# Mutating a minibinder against glutaconyl-CoA decarboxylase subunit gamma

The target is glutaconyl-CoA decarboxylase subunit gamma from Moorellaceae.

Target sequence: MKTYIIHVNGQRFEVTVEEKKEGPAVRKEAAPVTAIPMPSEPPAAVQGPPSSSKAAAGNGNIVTAPLPGKVVSVKVKAGAPVRKGQVLMVLEAMKMENEIVAAADGKVAEIYVGEGSSVNVGQPLLKVE

Starting binder: DHYGRMLMASILRVRDEVVKYLFKFFEQIDSGSKDEKLREEIISEIERLLSEYERILNIIKRSGKVSENDIANLELALSFYRKNFRKLKAQ

The two are predicted to dock like this:
């Protein structure tokens, strides 16, 4: 059993990892009070300006990784036209190859990852516009 | 807008659980584990999570509150999870 201390935005969290018994059944929380962060609306959250233009706010669709894994190959280049169903790249996860395909016709605007890169779930892979 | 963000948050939580349990399943198989009861529990949980994912995805599609790009990524992911789950079960 290991205890980790993680600092997030100036707040300290203690995490105790217990492997076997709690994984799938942690739906029941032993907390005597449910502090429900069920915001019906964002609670007067002031949206700060986004950090500059790291994600170009143009017309286009970002294709994201459905699984964590490694990029085995990239089948397209920036500027290349693509058709719906065309294989854009191949990811390896769980010792299996997974083809990432285009959801619609378009043109590759940017590619954010290269062959050999490790990716996490939800990580942007490329932009099609 | 906030309803669409709520739906996205919900399905992404389920997505994270699906990914977690798929890797749990893979590790159990890859290690050569003979714990058939644990394996069946993992399979059942993945089936439940995939059903929940699809249920929320259908709500998202009917809502009109989530972009087509987000829906496309969610559908691509569901297809990936089902394919990988099927392959893992065949082992």
């Amino acid at each position: 059993m290991k205890t980790y201390i993680i600092h997030v935005n100036g707040q300290r969290f203690e995490v105790t990892v217990e492997e076997k018994k709690e994984g799938p059944a942690v739906r029941k929380e032993a907390a005597p009070v449910t502090a429900i962060p069920m915001p019906s609306e964002p609670p007067a959250a002031v949206q700060g300006p986004p950090s500059s233009s790291k994600a170009a706010a143009g017309n286009g669709n970002i294709v994201t990784a459905p699984l964590p894994g490694k990029v085995v190959s990239v089948k397209v280049k920036a500027g290349a036209p693509v058709r719906k169903g065309q294989v854009l790249m191949v990811l390896e996860a769980m010792k299996m190859e997974n083809e990432i395909v285009a959801a619609a016709d378009g043109k590759v605007a940017e590619i954010y990852v290269g062959e050999g890169s490790s990716v996490n779930v939800g990580q942007p892979l490329l932009k099609v516009e | 807008d906030h309803y669409g963000r709520m739906l996205m948050a919900s399905i992404l939580r389920v997505r994270d659980e699906v990914v977690k349990y798929l890797f749990k399943f893979f590790e159990q198989i890859d290690s050569g584990s003979k714990d058939e009861k644990l394996r069946e529990e993992i399979i059942s949980e993945i089936e439940r999570l995939l059903s929940e994912y699809e249920r929320i995805l259908n709500i998202i599609k009917r809502s009109g509150k989530v972009s087509e790009n987000d829906i496309a990524n969610l559908e691509l992911a569901l297809s990936f999870y089902r394919k990988n789950f099927r392959k893992l079960k065949a082992q």

All structures and binding outcomes here are computed, and none has been checked by experiment.

## Helix 1 and the target loops

The first trial puts Val19→Tyr and Leu22→Ile into the starting binder, and is predicted to weaken binding greatly. Val19 rests against target Leu67 and Pro68. Tyrosine keeps both and reaches target Met94, which position 22 touches before and after. However, the binder moves, and its Phe23, Tyr81 and Asn84 each lose packing. The ring may be hard to accommodate, though Ile22 could share the blame.

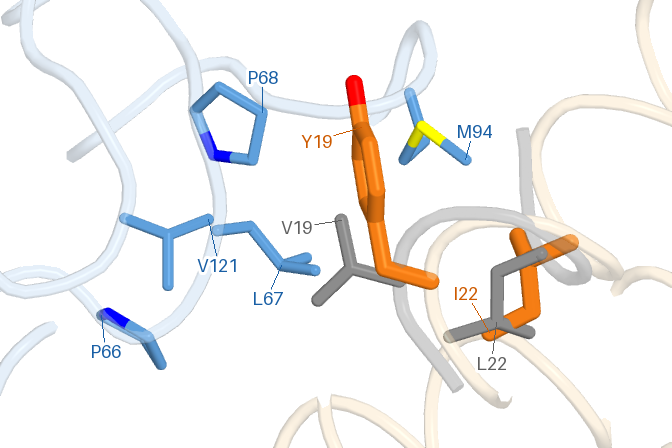
Val19→Tyr and Leu22→Ile, with old side chains in gray, new ones in orange, and target residues including Leu67, Pro68 and Met94 in blue. Here and below, any dashes link polar atoms that lie close in one sampled model; a bond that most other predictions lack is treated as absent in the text.

Arg15→Glu with Phe23→Trp is strongly disfavored by the calculation. Arg15 lies against target Val121, probably using the hydrocarbon part of its long side chain, whereas the shorter glutamate finds no lasting partner. Trp23 retains target Pro68 and Met94, but in a shifted pose. Either the lost contact or the larger ring could be responsible.

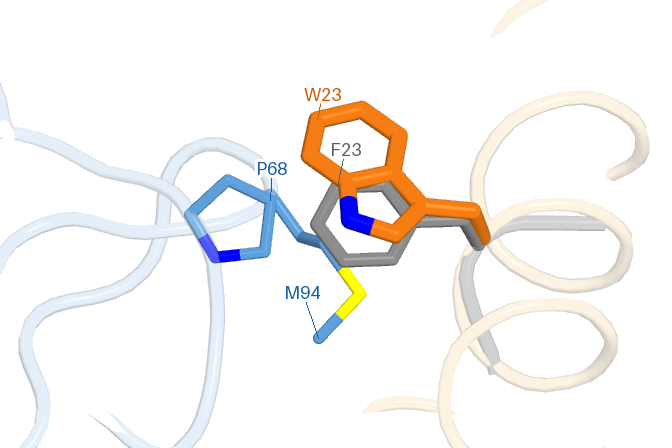
Phe23→Trp beside target Pro68 and Met94, with the old binder overlaid on the new pose.

Phe23→Lys with Asp30→Lys is predicted to weaken binding. Lys23 only grazes target Pro68 and Met94, the nonpolar pair that phenylalanine covers. Reversing the charge at binder position 30 also removes a salt bridge to target Lys95, so both mutations have a plausible cost.

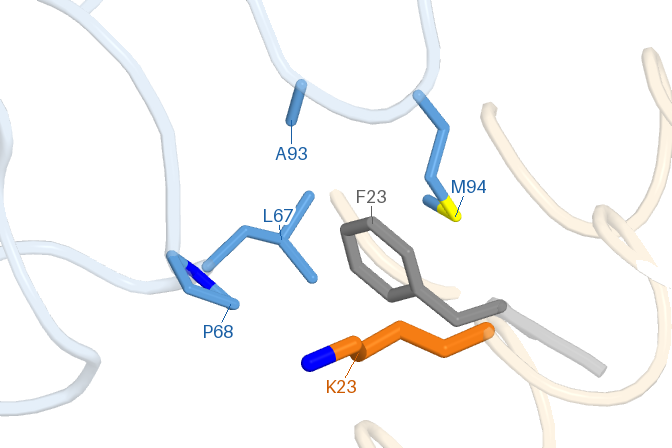
Phe23→Lys near target Leu67, Pro68, Ala93 and Met94.

Next come His2→Trp and Arg15→Pro, which the calculation heavily disfavors. His2 has no stable target contact to begin with, and the variant cannot be placed reliably, so its new contacts are unknown. Proline lacks the backbone NH that a helix needs and may distort helix 1.

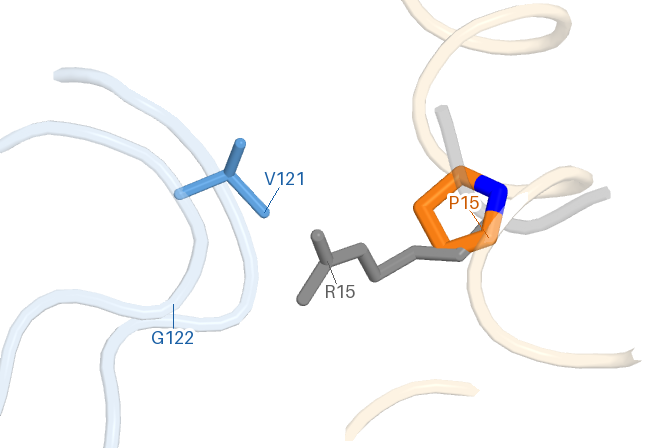
Arg15→Pro near target Val121 and Gly122, with the variant overlaid on the earlier pose.

With Val19→Trp and Phe23→Met, predicted binding weakens. Trp19 adds target Met94 to valine's contacts, while Met23 keeps target Met94 but loses target Pro68. As with lysine, a flexible chain at 23 seems a poor substitute for a ring spanning both residues.

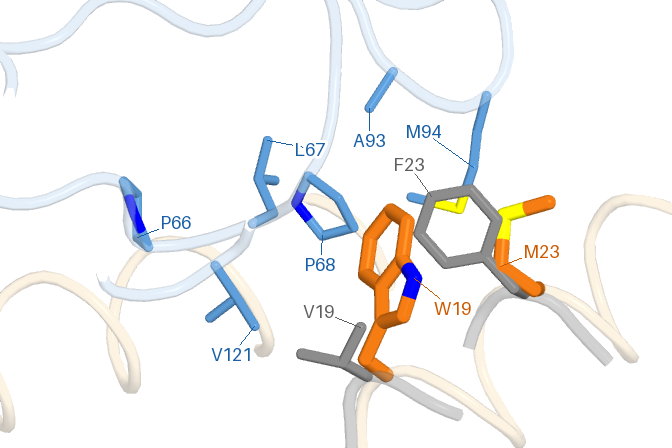
Val19→Trp and Phe23→Met among target Leu67, Pro68, Met94 and Val121.

## Helix 3 along the target's strands

Arg48→Lys with Asn84→Asp leaves predicted binding about the same. Neither residue at 48, on binder helix 2, engages the target. Asp84 does what asparagine does, sitting against target Met94 and Met96 and hydrogen bonding to target Asn98, presumably because the two have nearly the same shape. The starting design remains the running best.

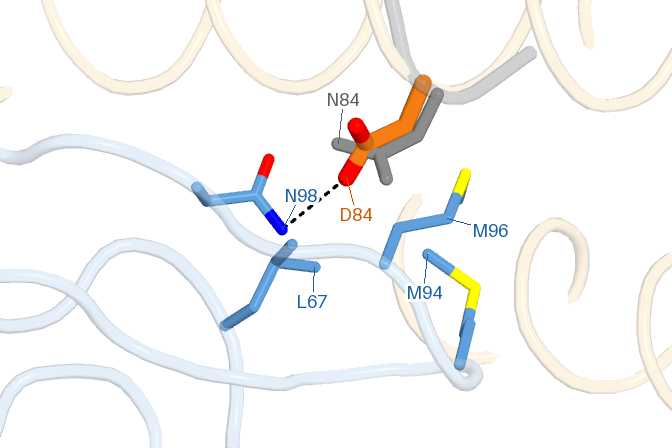
Asn84→Asp with target Met94, Met96 and Asn98.

Asn73→Tyr with Leu88→Ser is predicted to weaken binding sharply. Asn73 hydrogen bonds to the backbone of target Ile62 and Thr64, and tyrosine trades those bonds for packing against target Val63 and Ala103. Farther along the helix, the small serine hardly reaches target Met96, which leucine covers. A polar anchor and a nonpolar contact suffer together, so their costs cannot be separated.

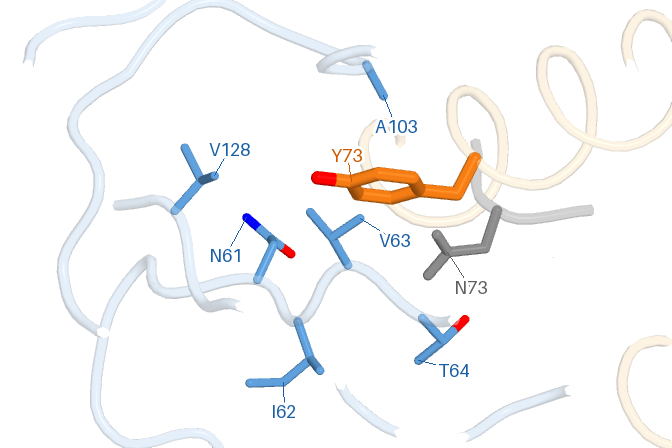
Asn73→Tyr beside target Ile62, Val63, Thr64 and Ala103.

The pair Arg15→Asn and Leu88→Met is disfavored by the calculation. Met88 keeps target Met96 and adds target Met94, but Asn15 loses target Val121. Together with the glutamate trial, this suggests that reach matters at binder position 15.

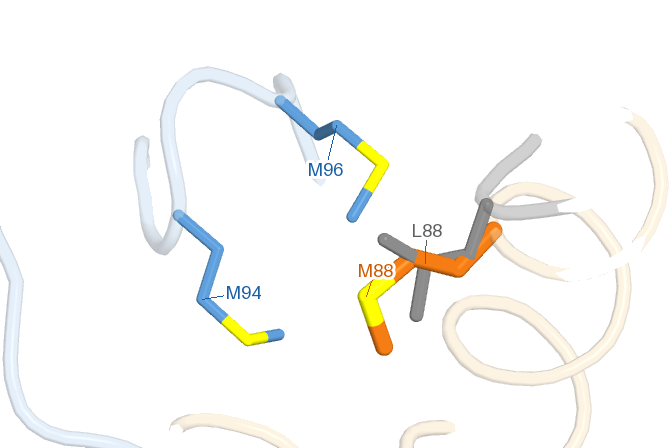
Leu88→Met with target Met94 and Met96.

## The surface around target Pro66, Leu67 and Pro68

Val19→Tyr, now paired with Lys20→His, is predicted to weaken binding. Position 20 makes no persistent contact in either form, and Tyr19 touches target Leu67 and Pro68 just as valine does. Binder Phe23 again loses target Pro68, suggesting that the tyrosine displaces a useful neighbor.

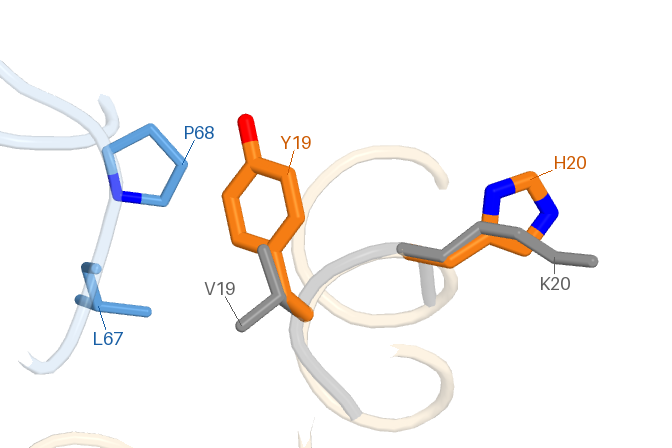
Val19→Tyr and Lys20→His near target Leu67 and Pro68, with the old binder superimposed on the new pose.

Val19→Ile with Lys83→Arg is predicted to strengthen binding. Isoleucine, one carbon larger than valine, keeps target Leu67 and Pro68 and extends to target Val121 without costing binder Phe23 any contact. Arg83 only brushes target Glu99, where lysine has no regular partner. In the adjusted pose, binder Asn73 gains packing and another hydrogen bond with target Thr64. A snugger fit at 19 is the likelier explanation, though it is not isolated. Both mutations pass into the running best.

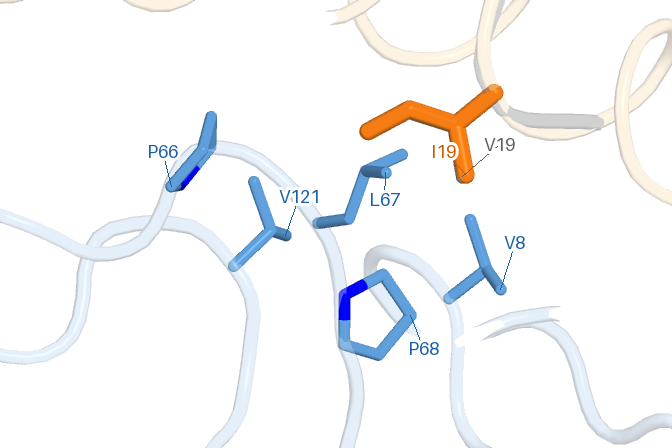
Val19→Ile among target Leu67, Pro68 and Val121, with the old binder overlaid on the new pose.

On that background, Ile19→Trp with Phe80→His makes little difference to the calculation. Trp19 exchanges target Val121 for target Ala93 and Met94, while binder Leu22 and Phe23 each lose a contact. Phe80 lies across target Pro66, Asn98, Glu99 and Ile100. Histidine gives up the last of these but hydrogen bonds to target Asn98 and the backbone of target Glu99. Gains and losses may cancel, and neither mutation is kept.

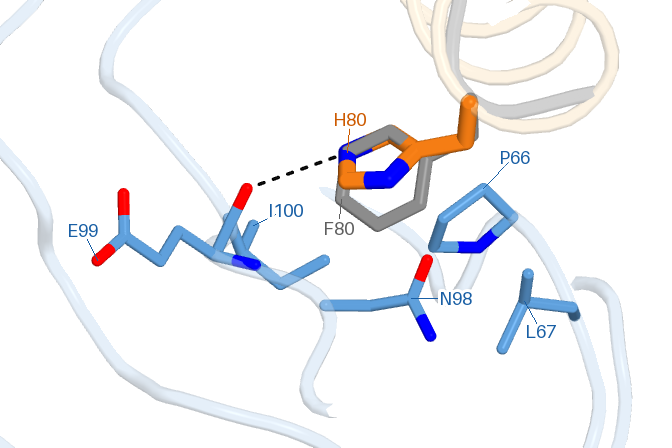
Phe80→His near target Pro66, Asn98, Glu99 and Ile100, with the old binder placed on the new pose.

## Target Met94, Lys95 and the strand contacts

Phe26→Glu with Glu27→Lys is disfavored by the calculation. Phe26 leans on target Met94 and Lys95, and glutamate keeps the first while forming a salt bridge with the second. Binder position 27 has no steady partner either way, and binder Phe80 loses target Glu99. The contacts do not clearly explain the result, although exposed salt bridges often fail to repay the cost of shedding water.

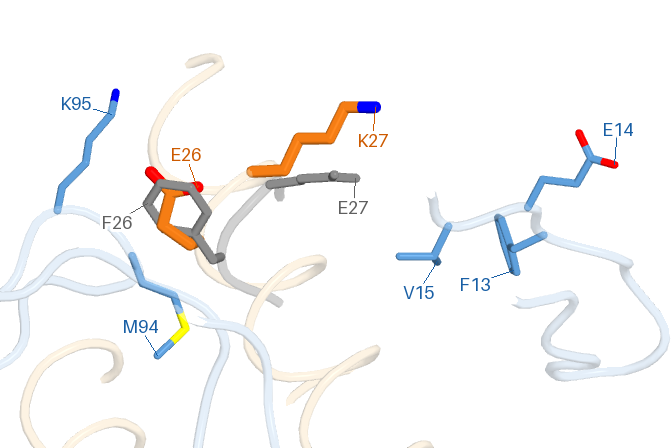
Phe26→Glu and Glu27→Lys with target residues including Glu14, Met94 and Lys95.

For Leu22→Lys with Phe80→Tyr, the prediction is much weaker binding. Lys22 still meets target Met94 but brings a charge to a nonpolar contact. Tyr80 gains target Leu67 and a hydrogen bond to target Asn98 while losing target Glu99. Meanwhile, binder Ala77 comes off target Pro66, and binder Asn84 off target Met94 and Met96. The charge and the lost packing probably outweigh the new bond.

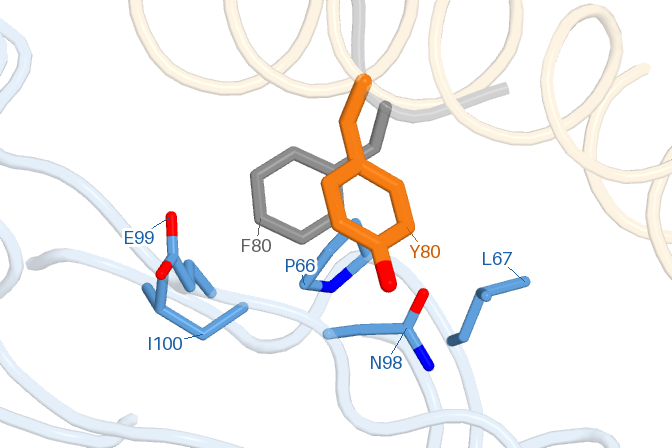
Phe80→Tyr beside target Pro66, Leu67 and Asn98, with the old binder overlaid on the new pose.

Lys20→Tyr with Asn73→Ile is predicted to weaken binding. Tyr20 gains only a glancing contact with target Thr16. Isoleucine's side chain cannot make asparagine's hydrogen bonds to target Ile62 and Thr64, and it scarcely reaches the surface. Binder Asn69 also loses its bond to the backbone of target Ile62, and binder Ala77 leaves target Pro66.

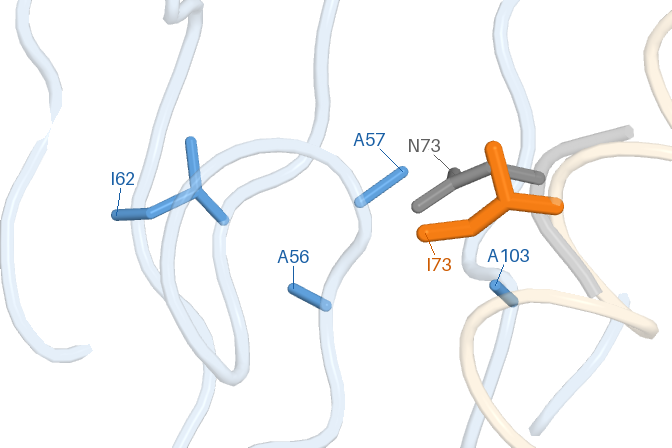
Asn73→Ile near target Ile62 and Ala103, with the old binder superimposed on the new pose.

Combining Phe26→Tyr and Asn73→Gln gives a design the calculation disfavors. Tyr26 preserves the contacts with target Met94 and Lys95. Gln73 retains an amide yet loses the hydrogen bonds, and binder Asn69 and Ala77 suffer the same losses as with isoleucine. This site appears to need asparagine's length as well as its polarity.

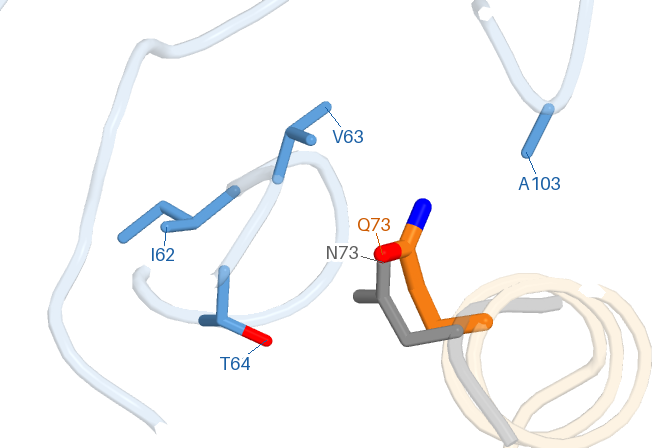
Asn73→Gln beside target Ile62, Val63, Thr64 and Ala103, with the old binder placed on the new pose.

Phe26→Asn with Phe80→Ile is predicted to strengthen binding greatly. Asn26 keeps target Met94 and releases target Lys95, which still pairs with binder Asp30. Ile80 holds target Pro66 and Asn98, and exchanges target Glu99 and Ile100 for target Leu67. Binder Asn73 loses its extra bond to target Thr64 but keeps those to the backbone. A compact, branched side chain may suit the patch at target Pro66 and Leu67, but the contacts do not explain so large a gain, and neither mutation is tested alone. Both join the running best.

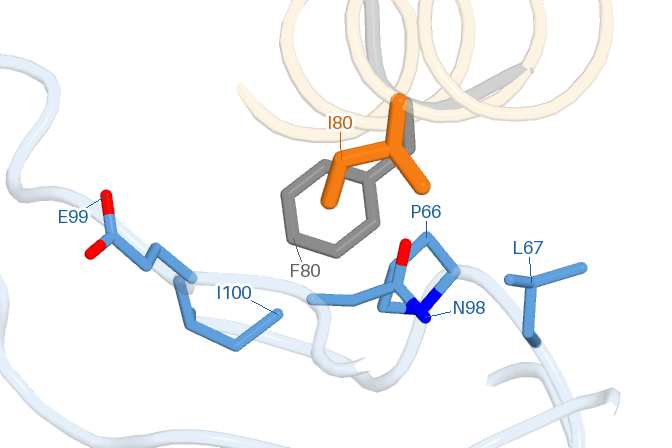
Phe80→Ile among target Pro66, Leu67 and Asn98, with the old binder overlaid on the new pose.

## The whole interface

The best design overall carries Val19→Ile, Phe26→Asn, Phe80→Ile and Lys83→Arg, and the calculation strongly favors it over the start.

Final binder: DHYGRMLMASILRVRDEVIKYLFKFNEQIDSGSKDEKLREEIISEIERLLSEYERILNIIKRSGKVSENDIANLELALSIYRRNFRKLKAQ

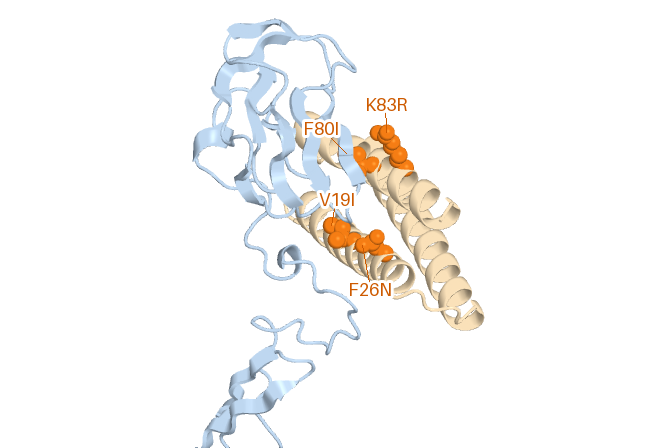
The final complex, with the target in pale blue, the binder in pale orange and the side chains that differ from the start as orange spheres.

Because the mutations come in pairs, preferences at single positions are inferences. On binder helix 1, the predictions favor nonpolar cover for target Leu67, Pro68 and Met94: a medium branched side chain at 19, leucine at 22 and phenylalanine at 23. The long Arg15 reaches target Val121, and the acidic Asp30 pairs with target Lys95. Position 26 does not need a ring.

On binder helix 3, they favor the short amide of Asn73 against the target backbone, with Ala77, a compact Ile80 and Tyr81 around target Pro66. Asparagine or aspartate at 84 supplies a hydrogen bond to target Asn98, and Leu88 covers target Met96.

The predictions argue against proline within helix 1, shorter residues at 15, lysine at 22, 23 or 30, and every tested replacement of Asn73 or Leu88. Designs with a large aromatic at 19 at best break even. An added hydrogen bond or salt bridge should be judged alongside the packing lost around it.